# Mutations in an antibody Fv against a Methylobacterium HPt domain-containing protein

Target, an HPt domain-containing protein from Methylobacterium: MVQDAPDRPAPPVYDSRTLEELEGIFGRTRLMDLLDRLKTEIGERLQAPVAERAALGQDAHTLLSVSGSLGFLDLSSRCSEVERACLQGADLTAPLAAARKSAATAVAAIRALQDRT

Starting Fv, numbered sequentially along each chain: VH: EVQLQESGPSLVKPSQTLSLTCSVTGDRVSRHALSWIRKFPGNKLEYMGYIFFEDFTNYHPSLKSRISITRDTSKNQHYLQLSSVTTEDTATYYCANILLSYWGEGTLVTVSA VL: DIVLTQSPATLSVTPGDSVSLSCRASQSVDKRLHWYQQKSHESPRLLIKYASTLESGIPSRFSGSGSGTDFTLSINSVETEDFGMYFCQQNSNGQITFGGGTKLEIK

A model of the two together, with the target as the first chain:
């Protein structure tokens, strides 16, 4: 199987400095609650079957904002690409697949963060 | 240019509700989260609360019964409402990002009979 | 509640002097202590984050030190534009509080 080979390492799933700063503001318990909310929003807004472009575009906008604010910059970027494709009437296949892959990685990382003491 | 700007009435009567708007321009990603802070006469700063996401809010304990922080993402605006004001609520009100690294210009609100 | 106590309340200095401003926390905030400057009729401006990290665009004459409960903001060779209020702020354990401020004024 031939794959595109990136010339550089994959971007981090999340910015740990951002999460450390937010833990100070929210406290650990409330930050973990917010990360639970992000997992739920990913499932409902991104990983559910697409009903229509306008709805997906709005959901992608919400996710890019929340994920970016939490330091999940790759997920935020991929959701921005989905939103753009929705607004432009472009093909969704590649941007949606990339966003869903980034989201699965983000969910796994959130579970790992929540398992720490 | 201007990234955060507070607006609203400069004079409010006791027992009324103080209502302020914070308008956000520039970065779309940061528009989901905002803090409100006030500075009293005498230079005392008080963190009032934040909103993050649609309904993830937290308020200073002394304000919980009177404060509401909300937002309208479609207008890039956040709102502060403080009910049942007294002269002790006279302050300059600021909005700022969650990490408090950039602040609006502030707006002075005077509560006077 | 974490109380931040700043001292002195007022510092009167001549431009060119070097000064140190103190902030003491009622319990440890580790390094989650930040410094702001507020000039008359302006909004607060972040100077130092995490006790000692200079914010981008802030002159190198400003520096911060400390950990736990005792923190210092230092200004080497005060300039005329440095006069105003200085506040410390902490954000430990989901709590955000400010110190009472130190006024830096011209002698």
């Amino acid at each position: 199987m031939v794959q595109d080979a990136p010339d550089r390492p994959a971007p981090p799933v999340y910015d740990s400095r951002t999460l450390e700063e937010l833990e100070g503001i929210f406290g650990r318990t409330r930050l973990m609650d917010l990360l639970d909310r992000l997992k739920t929003e990913i499932g409902e807004r991104l990983q559910a079957p697409v009903a229509e472009r306008a709805a997906l575009g709005q959901d992608a906008h919400t996710l890019l904002s929340v994920s970016g604010s939490l330091g999940f910059l790759d997920l935020s970027s991929r959701c921005s690409e989905v939103e753009r494709a929705c607004l432009q009437g472009a093909d969704l296949t590649a941007p949606l697949a990339a966003a869903r892959k980034s989201a699965a990685t983000a969910v796994a990382a959130i579970r790992a963060l929540q398992d720490r003491t | 240019e201007v990234q955060l700007q507070e607006s609203g009435p400069s004079l409010v009567k006791p027992s009324q509700t103080l209502s302020l708007t914070c308008s956000v321009t520039g970065d779309r990603v940061s528009r989901h989260a905002l803090s409100w802070i006030r500075k009293f006469p005498g230079n005392k700063l008080e963190y009032m609360g934040y909103i993050f996401f649609e309904d993830f809010t937290n308020y200073h304990p002394s304000l919980k019964s009177r404060i509401s922080i909300t937002r309208d993402t479609s207008k890039n605006q956040h709102y502060l409402q403080l009910s049942s004001v007294t002269t002790e609520d006279t302050a300059t009100y600021y909005c700022a990002n969650i990490l408090l690294s950039y602040w609006g210009e502030g707006t002075l609100v005077t509560v006077s009979a | 509640d974490i109380v931040l106590t700043q001292s002195p309340a007022t510092l009167s200095v001549t431009p060119g002097d070097s000064v140190s401003l103190s902030c003491r926390a009622s319990q440890s905030v580790d390094k989650r202590l930040h410094w702001y400057q507020q000039k008359s009729h302006e909004s607060p401006r972040l100077l130092i984050k995490y006790a000692s990290t200079l914010e981008s665009g802030i002159p190198s004459r400003f520096s911060g030190s400390g950990s736990g409960t005792d923190f210092t903001l230092s200004i080497n060779s005060v300039e005329t534009e440095d006069f105003g209020m200085y506040f410390c702020q902490q954000n430990s354990n989901g709590q955000i509080t400010f110190g009472g401020g130190t006024k830096l004024e011209i002698k």

All structures and binding effects described here were predicted computationally, and none was measured.

## Step 1. Heavy F53L and light R32Y

The heavy F53L/light R32Y variant was expected to bind more weakly than the starting design, which remained the parent. Heavy F53 had rested against target L34, R37, E41, T62 and V66, whereas leucine only grazed R37 and V66. Light Y32 lost the arginine's hydrogen bond to the target E20 backbone and its contact with G24. Either mutation could have been responsible.

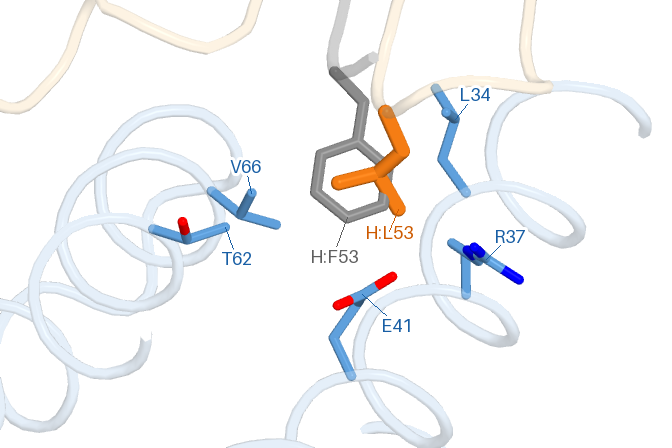
Heavy F53L near target L34, R37, E41, T62 and V66, with the old side chain gray, the new one orange and target residues blue. Throughout, dashed lines are the polar contacts of just the one model drawn; only those that persist from model to model count as bonds in the text.

## Step 2. Heavy F56L and light G94H

For the heavy F56L/light G94H variant, predicted affinity fell sharply relative to the parent. Heavy F56 had covered target R30, D33 and L34; leucine reached only L34. Light H94 kept the backbone hydrogen bond with target G24 and added contact with G27, but light N91 lost its packing against G24.

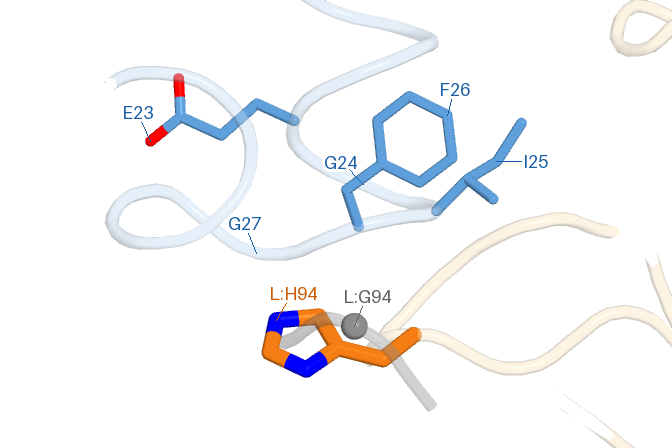
Light G94H beside target residues E23 to G27.

## Step 3. Heavy V29L and H32Y

Heavy V29L with H32Y was a predicted setback. Heavy L29 lay against target S69 but lost the valine's G68 contact and backbone hydrogen bond to S69. Heavy Y32 added a hydrogen bond to target S65, which apparently did not compensate.

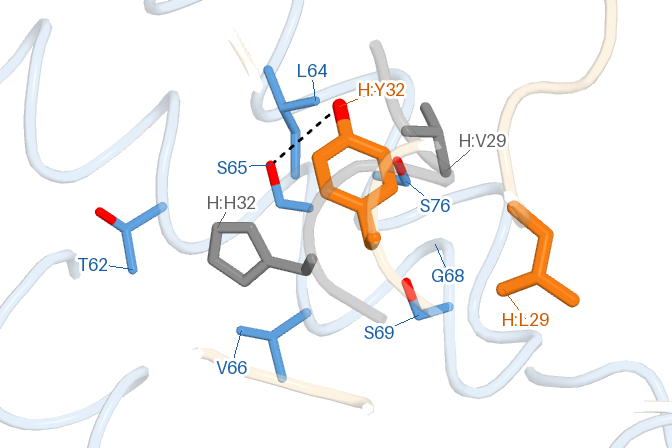
Heavy V29L and H32Y near target S65, G68 and S69.

## Step 4. Heavy F52L and F53Y

Modelled affinity following heavy F52L and F53Y decreased greatly from that of the parent. Heavy L52 gained a backbone hydrogen bond to target S69 but lost L34 and L70. Heavy Y53 engaged only target R37, now with a hydrogen bond. The pose shifted, and heavy D55 lost its salt bridge to R37, suggesting that the two phenylalanines helped seat the loop.

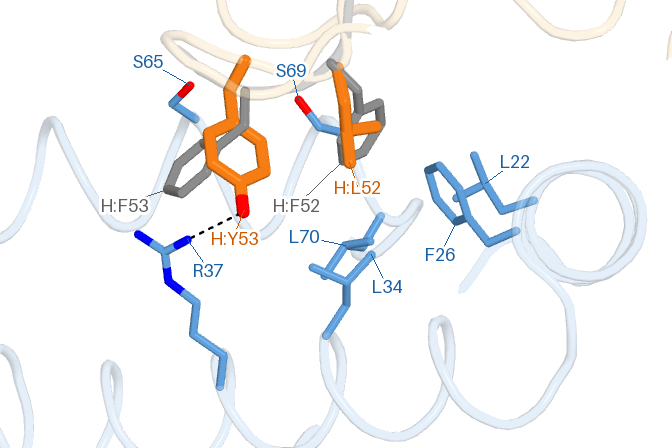
Heavy F52L and F53Y near target L34, R37, S69 and L70, with the old binder overlaid on the new pose.

## Step 5. Heavy Y50N and light N91S

The heavy Y50N/light N91S variant was expected to bind more tightly and became the parent. Heavy N50 still touched target F26 but lacked the tyrosine's hydrogen bond to R30, while heavy N58 gained contact with F26. Light S91 exchanged packing against target G24 and I25 for a hydrogen bond to E21, as light H34 also bonded to E21. Better pairing of that carboxylate may have helped, although neither mutation was tested alone.

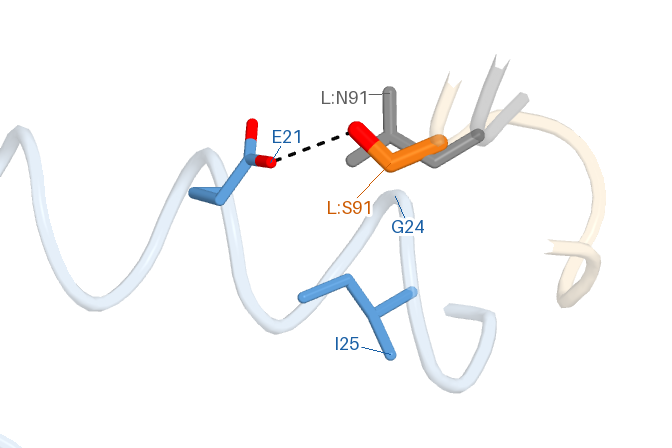
Light N91S near target E21, G24 and I25.

## Step 6. Heavy H32G and F53L

For the heavy H32G/F53L variant, computed affinity fell below the parent's. Glycine removed the histidine's hydrogen bond to target S65 and its packing against S65 and V66. Heavy L53 retained target R37 and V66 but lost L34 and E41. The smaller residues probably left this surface underfilled.

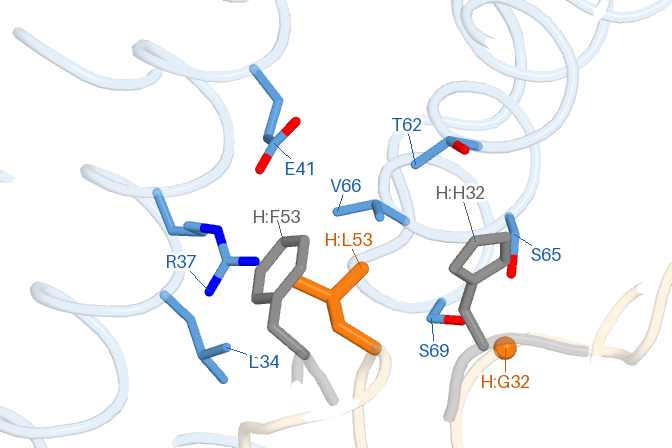
Heavy H32G and F53L near target L34, R37, E41, S65 and V66.

## Step 7. Heavy V29H and F56Q

Heavy V29H with F56Q amounted to a modelled setback. Heavy H29 preserved contact with target G68 and the backbone hydrogen bond to S69. Heavy Q56 replaced the ring's packing across target R30, D33 and L34 with a hydrogen bond to R30, plausibly a poor exchange. The salt bridge to target R37 passed from heavy D55 to heavy E54.

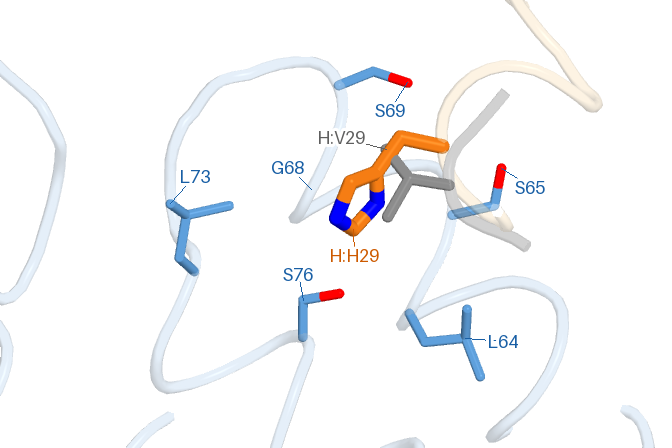
Heavy V29H near target L64, G68 and S69.

## Step 8. Heavy N58Y and light N93E

Predicted affinity following heavy N58Y and light N93E was roughly maintained, and the parent was kept. Heavy Y58 gave up the asparagine's contact with target F26 and hydrogen bond to R30, suggesting that these were dispensable or offset. Light residue 93 only skimmed target G24 in either form.

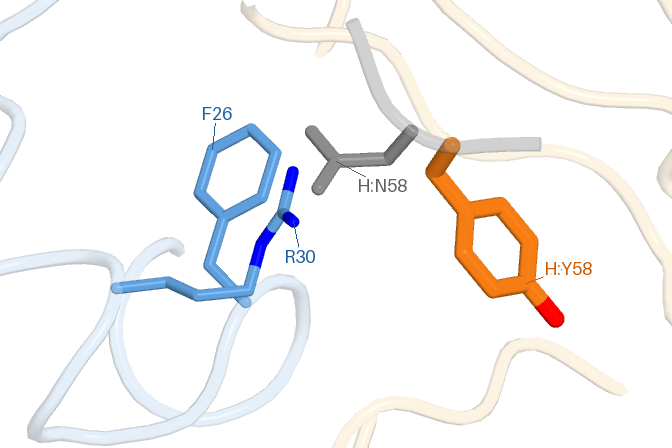
Heavy N58Y near target F26 and R30.

## Step 9. Light S92T

The light S92T variant was expected to bind more tightly than the parent and was carried forward. Threonine, like serine, scarcely reached target G24, so direct contacts did not explain the gain. Its branched side chain may have adjusted the loop, since light S91 now lay against target G24 and I25. Elsewhere, heavy F56 exchanged target D33 for F26, and light R32 lost its bond to target E20.

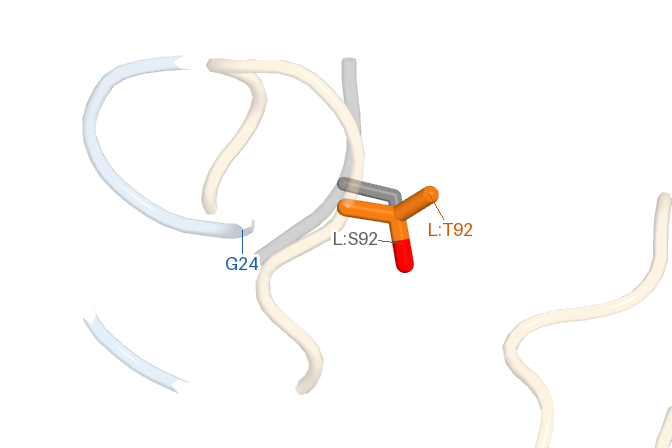
Light S92T beside target G24.

## Step 10. Light Q95R

For light Q95R, modelled affinity fell relative to the parent. Glutamine had brushed target G24, and arginine merely brushed I25. Light S91 lost its packing against target G24, which pointed to an indirect effect on the loop.

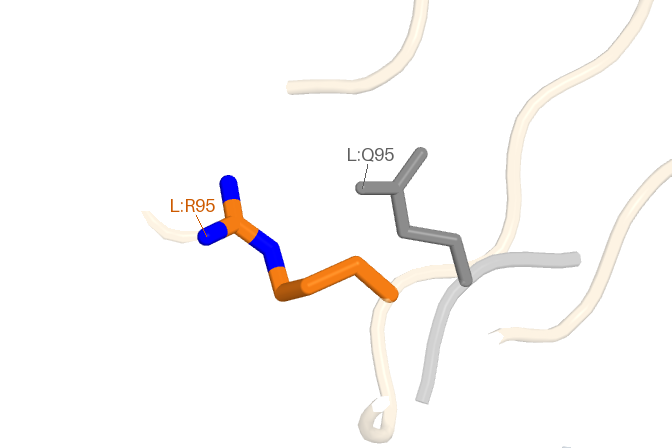
Light Q95R, with no target residue close enough to draw.

## Step 11. Heavy H32W and light Y50W

Heavy H32W with light Y50W was a predicted improvement and became the parent. Heavy W32 kept target S65 and V66 and extended to T62. Light W50 lost the tyrosine's hydrogen bond to the target R17 backbone but spanned E20 as well as R17 and E21. Light K49 gained a salt bridge to target E21, and light R32 recovered its bond to target E20. The broad indole rings probably covered these helices more fully, though their contributions were not separated.

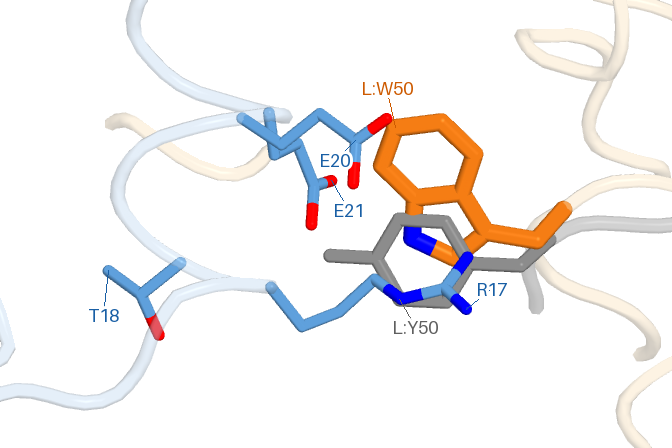
Light Y50W near target R17, T18, E20 and E21.

## Step 12. Heavy W32A and light W50Y

Computed affinity following heavy W32A and light W50Y decreased from the parent's. Heavy A32 kept target T62 and made a backbone hydrogen bond to S65, but lost the ring's packing against S65 and V66. Light Y50 no longer covered target E20. Both changes were consistent with a benefit from larger rings.

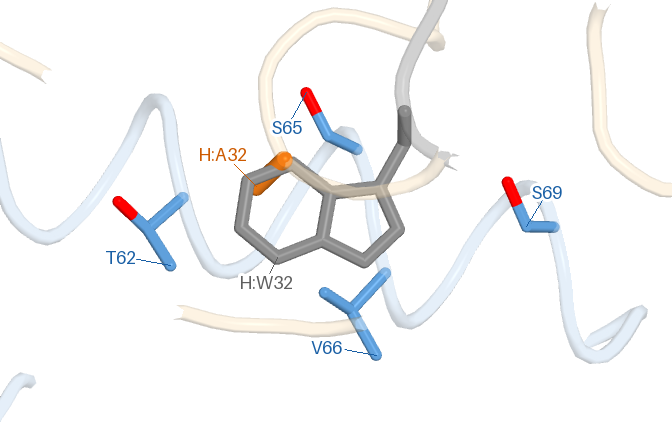
Heavy W32A near target T62, S65, V66 and S69.

## Step 13. Heavy F53H and F56Q

The heavy F53H/F56Q variant was expected to bind far more weakly than the parent. Heavy H53 left target L34, R37 and E41 and formed hydrogen bonds to S69 and the S65 backbone. Heavy Q56 bonded to target R30 and touched L34 and R37, but lost F26. The new polar contacts seemed unable to replace hydrophobic burial of the phenyl rings.

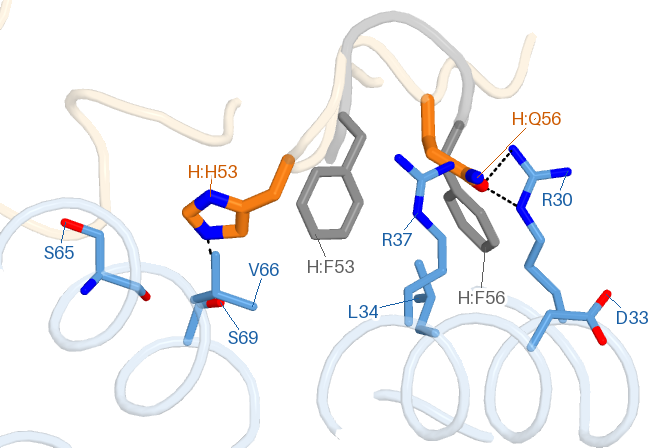
Heavy F53H and F56Q near target R30, L34, R37, S65 and S69.

## Step 14. Heavy F52R and D55E

For the heavy F52R/D55E variant, predicted affinity fell far below the parent's. The complex could not be modelled reliably, so the new contacts were unknown. Heavy F52 had sat against target L34, S69 and L70, and heavy D55 had paired with target R37. Placing a charge between the leucines may have been costly, although the longer glutamate could also have contributed.

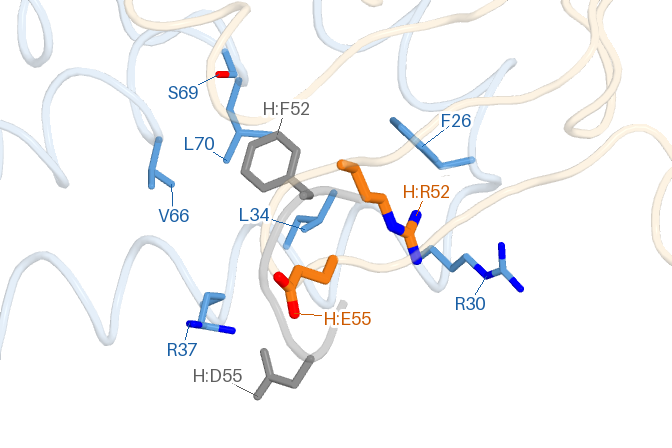
Heavy F52R and D55E with target L34, R37, S69 and L70.

## Step 15. Heavy W32I and light W50Y

Heavy W32I with light W50Y was a large predicted setback. Heavy I32 retained target S65 and V66 but lost T62. Light Y50 regained the bond to the target R17 backbone and lost E20. As in step 12, heavy V29 lost its backbone bond to target S69. Alanine had cost less alongside the same light mutation, so shape, and not size alone, probably mattered at heavy 32.

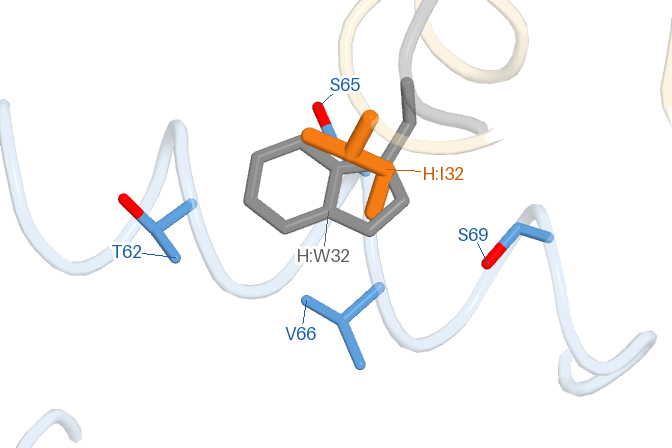
Heavy W32I near target T62, S65, V66 and S69.

## Final design and target preferences

The best design came from step 11 and carried heavy H32W and Y50N with light Y50W, N91S and S92T. It was predicted to bind far more tightly than the starting Fv, with a confidently modelled interface.

Final Fv: VH: EVQLQESGPSLVKPSQTLSLTCSVTGDRVSRWALSWIRKFPGNKLEYMGNIFFEDFTNYHPSLKSRISITRDTSKNQHYLQLSSVTTEDTATYYCANILLSYWGEGTLVTVSA VL: DIVLTQSPATLSVTPGDSVSLSCRASQSVDKRLHWYQQKSHESPRLLIKWASTLESGIPSRFSGSGSGTDFTLSINSVETEDFGMYFCQQSTNGQITFGGGTKLEIK

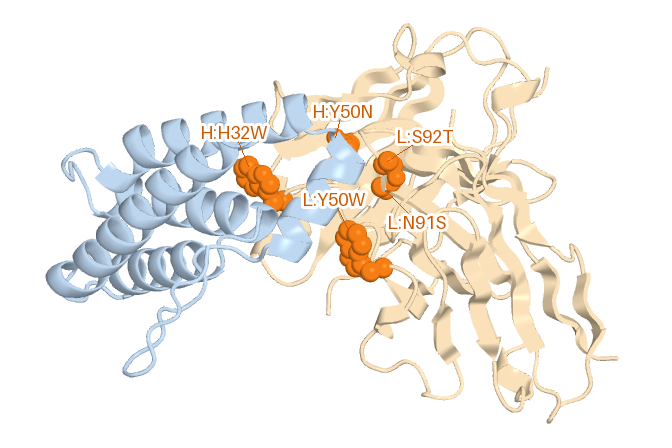
The final complex, with the target pale blue, the binder pale orange and side chains that differ from the start as orange spheres.

The predictions favored phenylalanines at heavy 52, 53 and 56, clustered around target L34, with heavy D55 pairing with target R37. They also favored valine at heavy 29 against target G68 and S69, tryptophan at heavy 32 over target T62, S65 and V66, and tryptophan at light 50 over target R17, E20 and E21. Near target G24 and I25, they preferred small hydroxyl residues, light S91 and T92, with asparagine at heavy 50 accompanying S91.

They disfavored variants that replaced the phenylalanines with aliphatic, polar or charged residues, even where hydrogen bonds were gained, as well as removal of both tryptophans and arginine at light 95. Only light S92T and Q95R were tested singly, so the other preferences rested on paired mutations.